# A nanobody against a DUF2299 protein, mutation by mutation

The starting design was a 114-residue nanobody set against a helical face of a DUF2299 domain-containing protein from Thermoprotei. Every structure and outcome here came from a prediction model, and none was measured in the lab.

Target sequence: MEEEYIDVHEGGREYWLQKIADHIKLRGFRYEAHGDNIRIILERGVTIDFGSEPEGLCFYSRVMLPSGDDHDEINDYISDMSIFIKIASIMPRPVSYVVDESMSDYKILNMKRCFKSFEEVINVIDRLYDHFSQEGRNTSE

Starting nanobody: QVQLQESGGGLVQAGGSLRLSCAASGSIDSDSVMGWYRQAPGKQREFVAISGGDHTIIAGSVKGRFTISRDNAKNTVYLQMNSLEPEDTAVYYCNVLDGDDLYWGQGTQVTVSA

Structure prediction before any mutation:
Amino acid sequence: MEEEYIDVHEGGREYWLQKIADHIKLRGFRYEAHGDNIRIILERGVTIDFGSEPEGLCFYSRVMLPSGDDHDEINDYISDMSIFIKIASIMPRPVSYVVDESMSDYKILNMKRCFKSFEEVINVIDRLYDHFSQEGRNTSE
Amino acid sequence: QVQLQESGGGLVQAGGSLRLSCAASGSIDSDSVMGWYRQAPGKQREFVAISGGDHTIIAGSVKGRFTISRDNAKNTVYLQMNSLEPEDTAVYYCNVLDGDDLYWGQGTQVTVSA
């Protein structure tokens, strides 16, 4: 059993985020990486963001909770939610959820999962690739 | 095509319980997203609970009172509704997203009297 521990308190944050960005690039994800801002962009524009926190390297994702009178609008939100649920299903438990209700018109569901083991982070990224790259290739091209 | 049949709605006094069921015709993937939404008169249809994969997500307004569960062998999703309040009065809709295909039930009325 091999584990590589993440040191997020010293210059290690920049090192680990760069290793994540390199791995995302190697897999061929659609992504944005600008300084400390690393983001995978999945189907429908649902994203996974990466952050460095005291508890480790963290995955974040967010989705609007479905609501609306227009069938097309609520169906779009449900489809976005399905991508979010697939992301959550790939994460080892427990996963933290917070609903942001600061906007009066809609509610945003936020997901957070942090790891201290770099091997776990890479394994999750690889599982995300396996799940989403096959669906993308089968549907778009 | 998937068809959805909701059942279990009705009239109940505040503090009471109801269990809604939604049976899907045909075979659906265990990875499909099944959920419950509700629409009160004059309001938008809103999220209540969703089940997909190993995960459930429940709206904050009903967390602790409502529970979603799923029987994949029967292609059925359930909404257990406890400690009902008059504000829970609405038409409750079942929904299934199976792959790219999204299906709605016809709805079942839940009425909670004071």

Residues are numbered sequentially along each chain, not by an antibody scheme. The nanobody used both its CDRs and its framework. Framework residues Y37, Q44, R45 and F47 met the target's loop from L65 to D69, with backbone hydrogen bonds from R45 to the target's G68 and from F47 to its P66. CDR3 and the framework's W104 covered the target's helical I74, N75 and I78. Further along, CDR1 and CDR2 lay over the target's M81 to S89, and CDR2 reached on to its R93, Y97 and L109.

Each variant was made from the working design, the best so far, and compared with it.

## The margins of the helical face

The first mutation was N95A, at the base of CDR3, where the asparagine only grazed the target's I78. It was expected to hurt badly, and the model could no longer place the nanobody with confidence. So slight a contact does not explain the loss; the asparagine may have supported the nanobody's own structure.

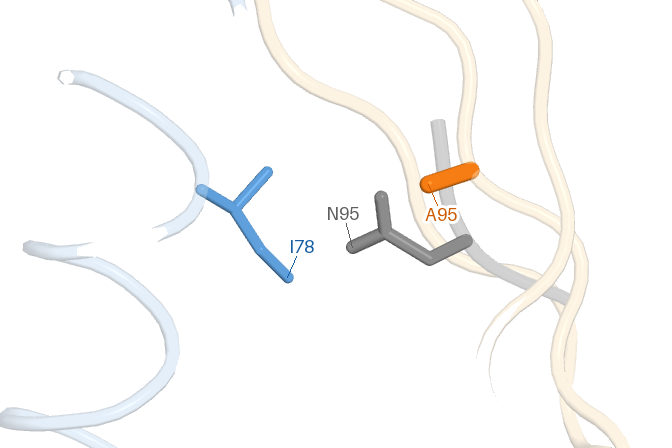
N95A beside the target's I78, with the old side chain in gray, the new one in orange and target residues in blue. Only one of the repeated predictions is pictured each time, with dashes for its possible hydrogen bonds; the text follows the consensus of the predictions, so the two can differ.

G52Q added a long polar side chain to CDR2, where glycine had brushed the target's I85 and S89. This variant was far less likely to bind, by the model, and had no reliable pose. Glycine takes little room and permits unusual backbone angles, and either property could have mattered.

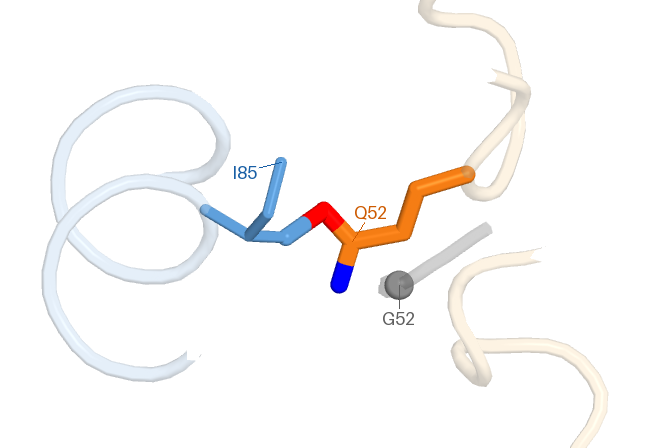
G52Q and the target's I85.

N95I replaced the asparagine near the target's I78 with a branched hydrophobic residue. The model expected it to hurt. The isoleucine made no consistent contact, and although the nanobody's Y37 gained a hydrogen bond to the backbone of the target's P66, F47 lost its own. Isoleucine did less damage than alanine, perhaps because it better filled the asparagine's space.

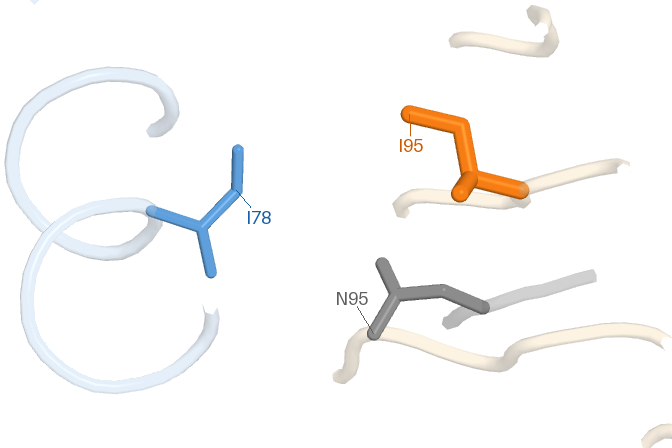
N95I and the target's I78.

## Across the helical face, from CDR3 to CDR2

L102E put a negative charge in CDR3, where leucine had rested against the target's N75 and I78. Binding became much less likely, by the model, which found no convincing arrangement for the pair. A carboxylate is costly to remove from water, and it probably made a poor cover for an isoleucine.

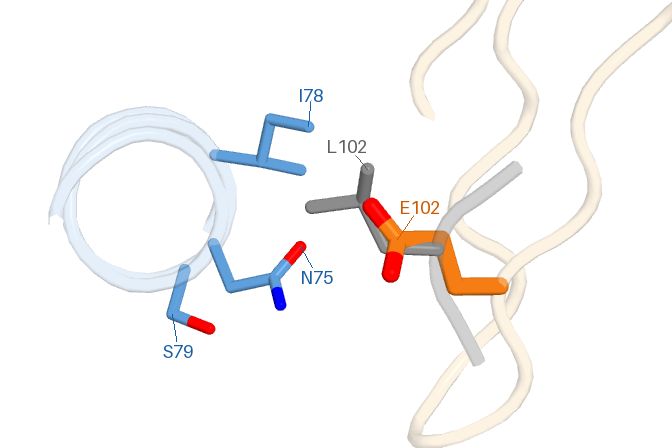
L102E with the target's N75, I78 and S79.

I50K changed a CDR2 residue that lay on the target's M81 and I85. The expected harm was severe, and again no dependable pose emerged. Both target side chains are hydrophobic, so the lysine's charge would likely have been buried without a partner.

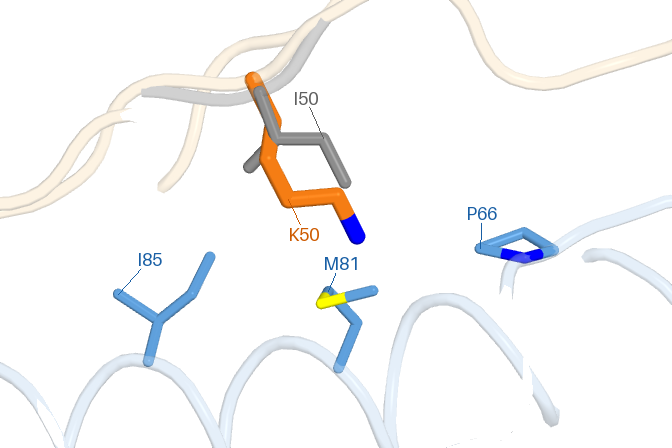
I50K, laid onto the earlier design's pose, with the target's P66, M81 and I85.

The next variant combined D54W and L97H. In CDR2, D54 had hydrogen-bonded through its backbone to the target's R93, while L97 in CDR3 had touched the target's I78 and S82. Together the mutations were expected to hurt. The tryptophan settled against the target's S89 and P94, and the histidine hydrogen-bonded to its S82 and K86. But the nanobody shifted, and its framework lost contacts with the target's P66 and G68. That trade may have been the cost, though neither mutation could be blamed alone.

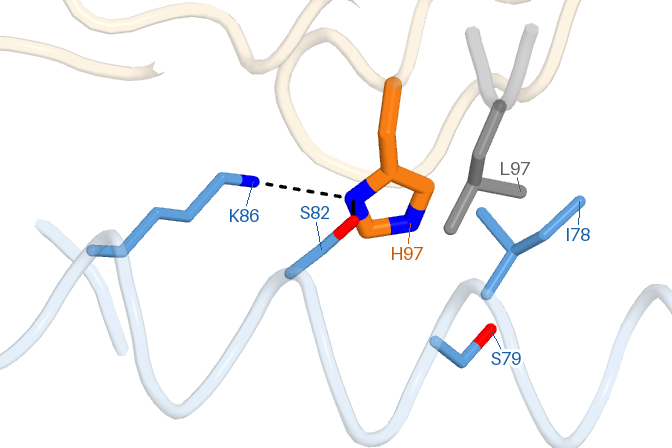
L97H with the target's I78, S79, S82 and K86.

G52D tried a shorter, charged side chain at the glycine near the target's I85 and S89. The model judged binding far less likely and could not settle on a pose. With glutamine faring just as poorly, the simplest inference was that this spot needed glycine's small size or flexibility.

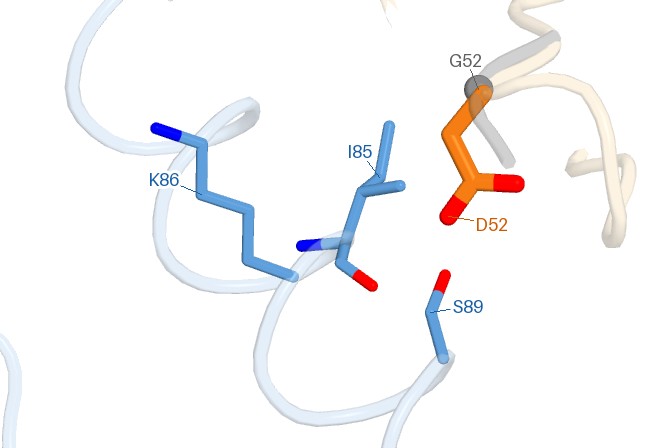
G52D, laid onto the earlier design's pose, with the target's I85, K86 and S89.

L102P swapped the leucine over the target's N75 and I78 for proline. Predicted binding was essentially unchanged, so the leucine stayed. Proline kept the N75 contact but not the one with I78, while the nanobody's I57 picked up the target's Y97. The position seemed to tolerate a smaller nonpolar residue much better than a negative charge.

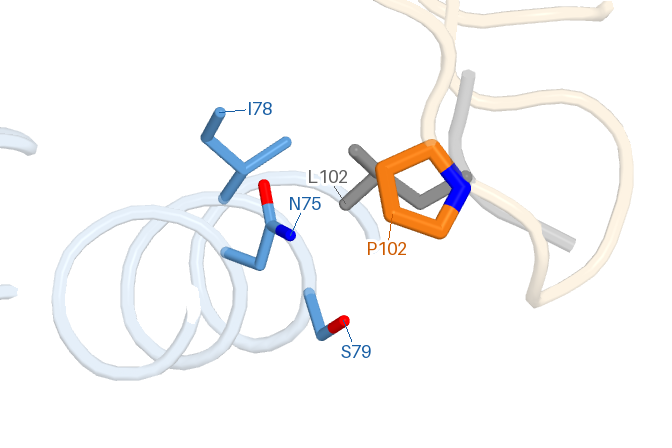
L102P with the target's N75, I78 and S79.

## CDR2, between helix and strands

H55W enlarged a well-connected residue. The histidine had nestled against the target's A88 and S89, hydrogen-bonding to the A88 backbone and to Y97. The mutation was expected to hurt greatly, and it left the pose uncertain. Tryptophan's double ring was probably too bulky for this niche.

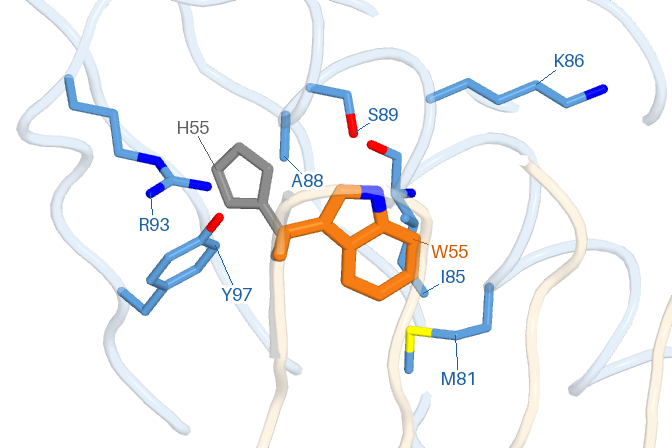
H55W, laid onto the earlier design's pose, with the target's M81, I85, K86, A88, S89, R93 and Y97.

I57L moved the branch point of a side chain that had touched the target's F84 and L109. By the model, this variant was less likely to bind. The leucine reached the target's M81, F84, I85 and Y97 but left L109, and the framework's contacts with the target's P66 and G68 broke. The different shape may have tilted the nanobody away from that loop.

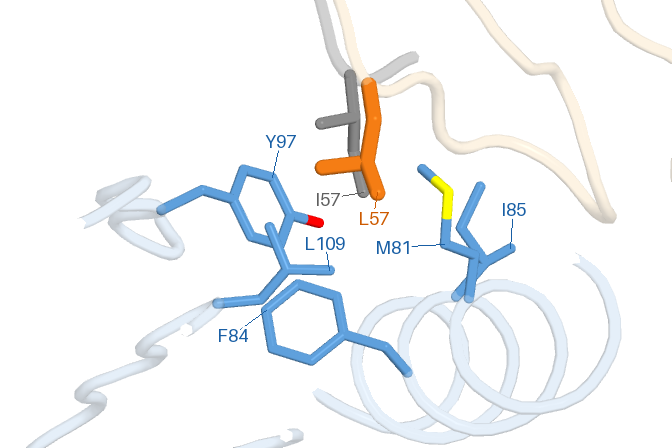
I57L with the target's M81, F84, I85, Y97 and L109.

I50V trimmed one carbon from the isoleucine lying on the target's M81 and I85. It was expected to help, and the variant became the working design. Valine kept the I85 contact, while the nanobody's F47 now met M81. The smaller side chain plausibly made room for the phenylalanine while keeping the patch hydrophobic, as lysine had not.

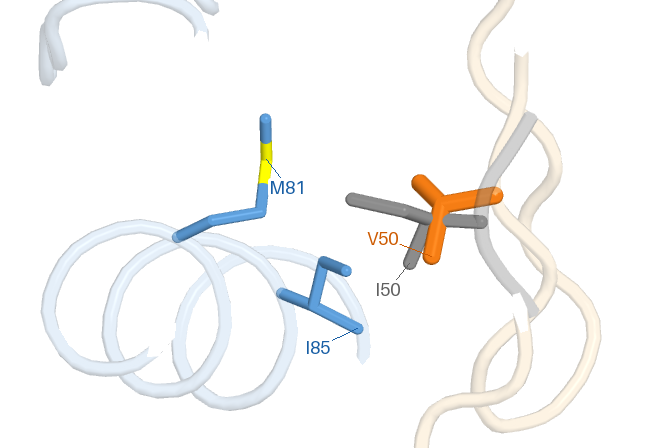
I50V with the target's M81 and I85.

H55Q offered a flexible amide in place of the ring that hydrogen-bonded to the target's A88 and Y97. The model made this variant much less likely to bind. Glutamine touched the target's I85, A88 and S89 but formed neither hydrogen bond and lost Y97 altogether. The framework also slipped from the target's P66 and G68. Being polar was evidently not enough, and fit against Y97 may have mattered more.

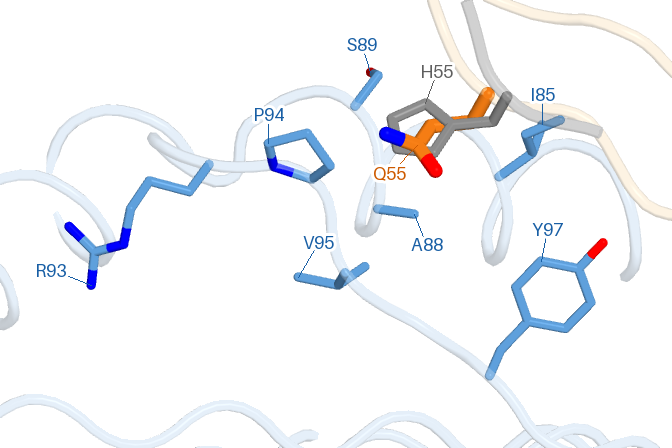
H55Q with the target's I85, A88, S89, R93, P94, V95 and Y97.

## The CDR3 patch and the contact with R93

L102F brought an aromatic ring to the leucine's place over the target's N75 and I78. Binding was more likely, by the model, and the mutation joined I50V in the working design. Phenylalanine touched the same residues, and the nanobody's H55 gained a hydrogen bond to the backbone of the target's S89. A broader nonpolar surface may have seated the nanobody better, though the local contacts showed no clear difference.

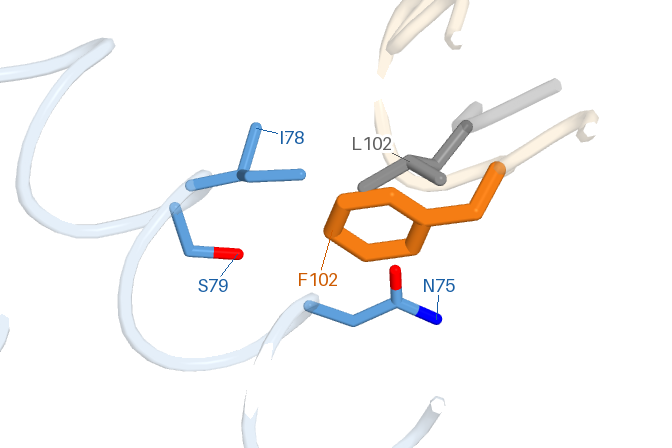
L102F with the target's N75, I78 and S79.

D54S removed the charge from an aspartate that, in this working design, made a salt bridge as well as a backbone hydrogen bond with the target's R93. It was expected to hurt a great deal. Serine held no lasting contact, and once more the framework let go of the target's P66 and G68. The aspartate may have helped steer CDR2 toward the arginine, or shaped the loop itself.

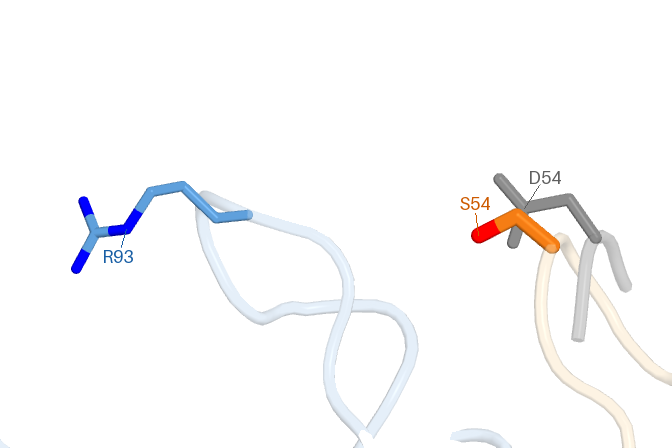
D54S and the target's R93.

V33L and L97K came as a pair. V33 in CDR1 had touched the target's S82 and I85, and L97 by now touched only its I78. The pair was expected to help, and both mutations were carried forward. Leucine kept the valine's partners, while lysine stretched along the target's I78, S79 and S82. Lysine's long carbon chain can cover a surface while its charged tip stays in water, which may have suited this partly polar spot, but the credit could not be divided.

Meanwhile, the nanobody's V50 lost the target's I85, and D54 lost its salt bridge. That bridge alone was therefore unlikely to explain the aspartate's value.

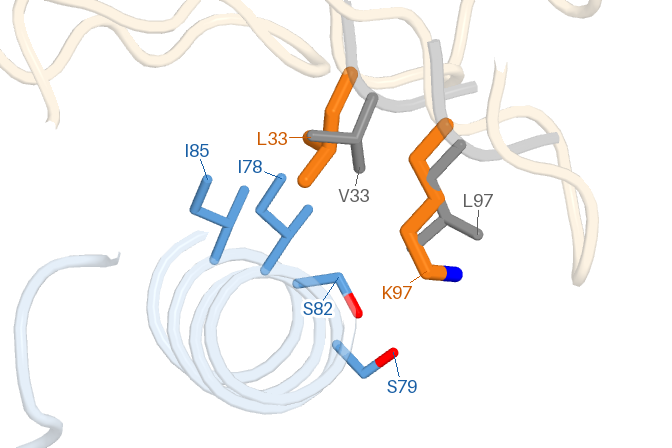
L97K and V33L with the target's I78, S79, S82 and I85.

F102L restored the original leucine where phenylalanine had been covering the target's N75 and I78. This time the model saw no real difference in the chance of binding, and phenylalanine was retained. Leucine made the same contacts, although the nanobody's D54 lost its backbone hydrogen bond to the target's R93. The ring's earlier advantage apparently depended on its surroundings, which now included L33 and K97.

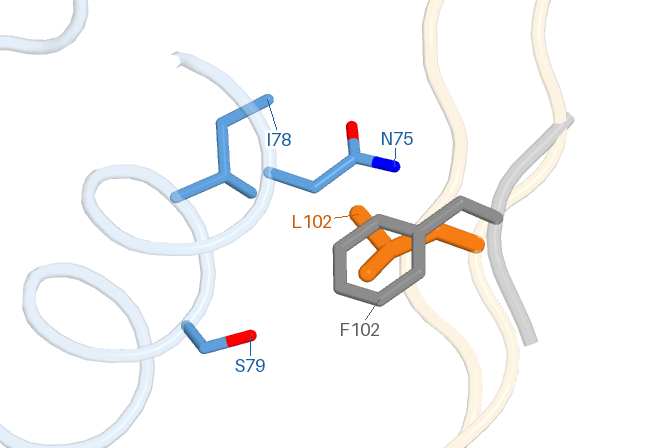
F102L with the target's N75, I78 and S79.

## CDR2 beside the target's Y97

T56E added a negative charge where threonine had only skimmed the target's Y97. It was expected neither to help nor to hurt, and was not kept. The glutamate found no regular partner, although the nanobody's S61 gained a backbone hydrogen bond to the target's E101. The side chain probably faced solvent, where a charge costs little.

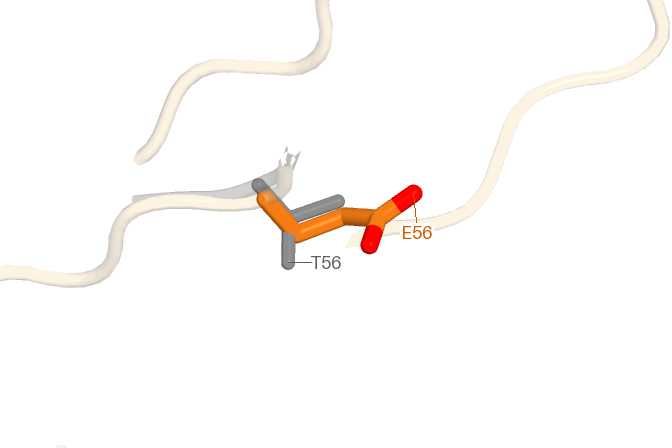
T56E, with no target residue close enough to be drawn.

H55M and T56K changed two neighbors together. H55 had been touching the target's A88, S89 and Y97, with hydrogen bonds to the latter two, while T56 lay at the edge of Y97. The variant was about as likely to bind, by the model, so the working design stood. Methionine lay against the target's F84, I85, A88 and Y97, and the lysine's backbone hydrogen-bonded to Y97. The nanobody's D54 lost its bond to the target's R93. Hydrophobic contact and the new backbone bond may have made up for the histidine's hydrogen bonds, but methionine was never tried alone.

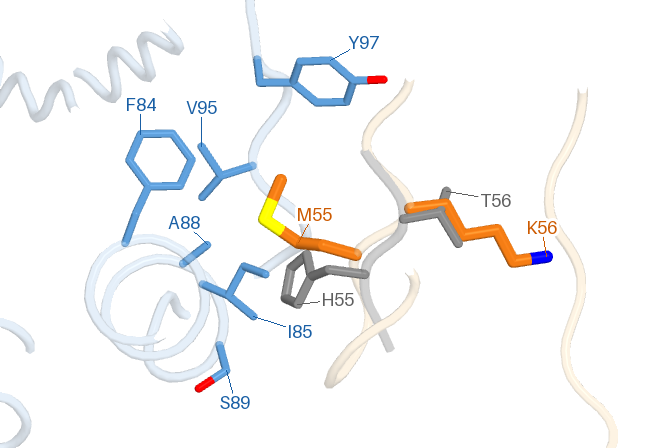
H55M and T56K with the target's F84, I85, A88, S89, V95 and Y97.

## The whole interface

The best design carried V33L, I50V, L97K and L102F. By the model, it was far more likely to bind than the starting nanobody, and its interface was predicted with confidence.

Final nanobody: QVQLQESGGGLVQAGGSLRLSCAASGSIDSDSLMGWYRQAPGKQREFVAVSGGDHTIIAGSVKGRFTISRDNAKNTVYLQMNSLEPEDTAVYYCNVKDGDDFYWGQGTQVTVSA

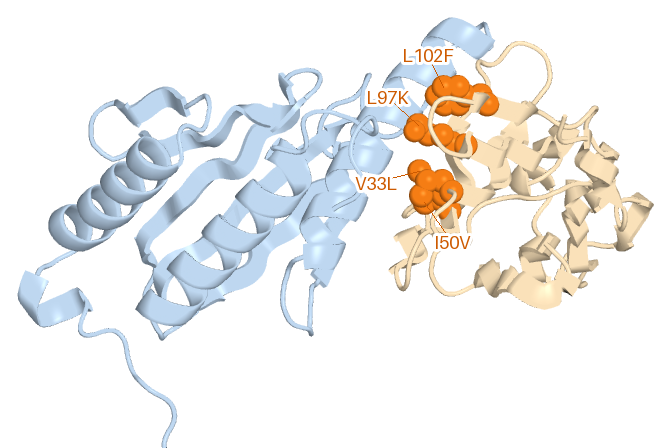
The final complex, with the target in pale blue, the nanobody in pale orange and the side chains that differ from the start as orange spheres.

The predictions favored a binder that covered the target's hydrophobic I74, I78, M81, F84 and I85 while holding its P66 to G68 loop. The nanobody's Y37, Q44, R45 and F47 provided that hold, partly through backbone hydrogen bonds, and W104 covered the target's I74 and I78. These framework residues were never mutated, but every variant seen to lose the G68 contacts was expected to bind less well, whatever it gained elsewhere.

Over the helical face, the model preferred a small hydrophobic valine at nanobody position 50, isoleucine over leucine at 57, and a nonpolar residue at 102, with phenylalanine matching or beating leucine. L33 and K97 were favored as a pair. Toward the target's A88, R93 and Y97, the predictions supported aspartate at 54 and histidine at 55, with methionine an even trade alongside K56. Position 56 tolerated either charge.

The changes to avoid, by the model, were lysine at 50, glutamate at 102, serine at 54, tryptophan or glutamine at 55, and the replacements tried for G52 and N95. Those last two residues hardly touched the target, yet the predictions favored leaving both alone.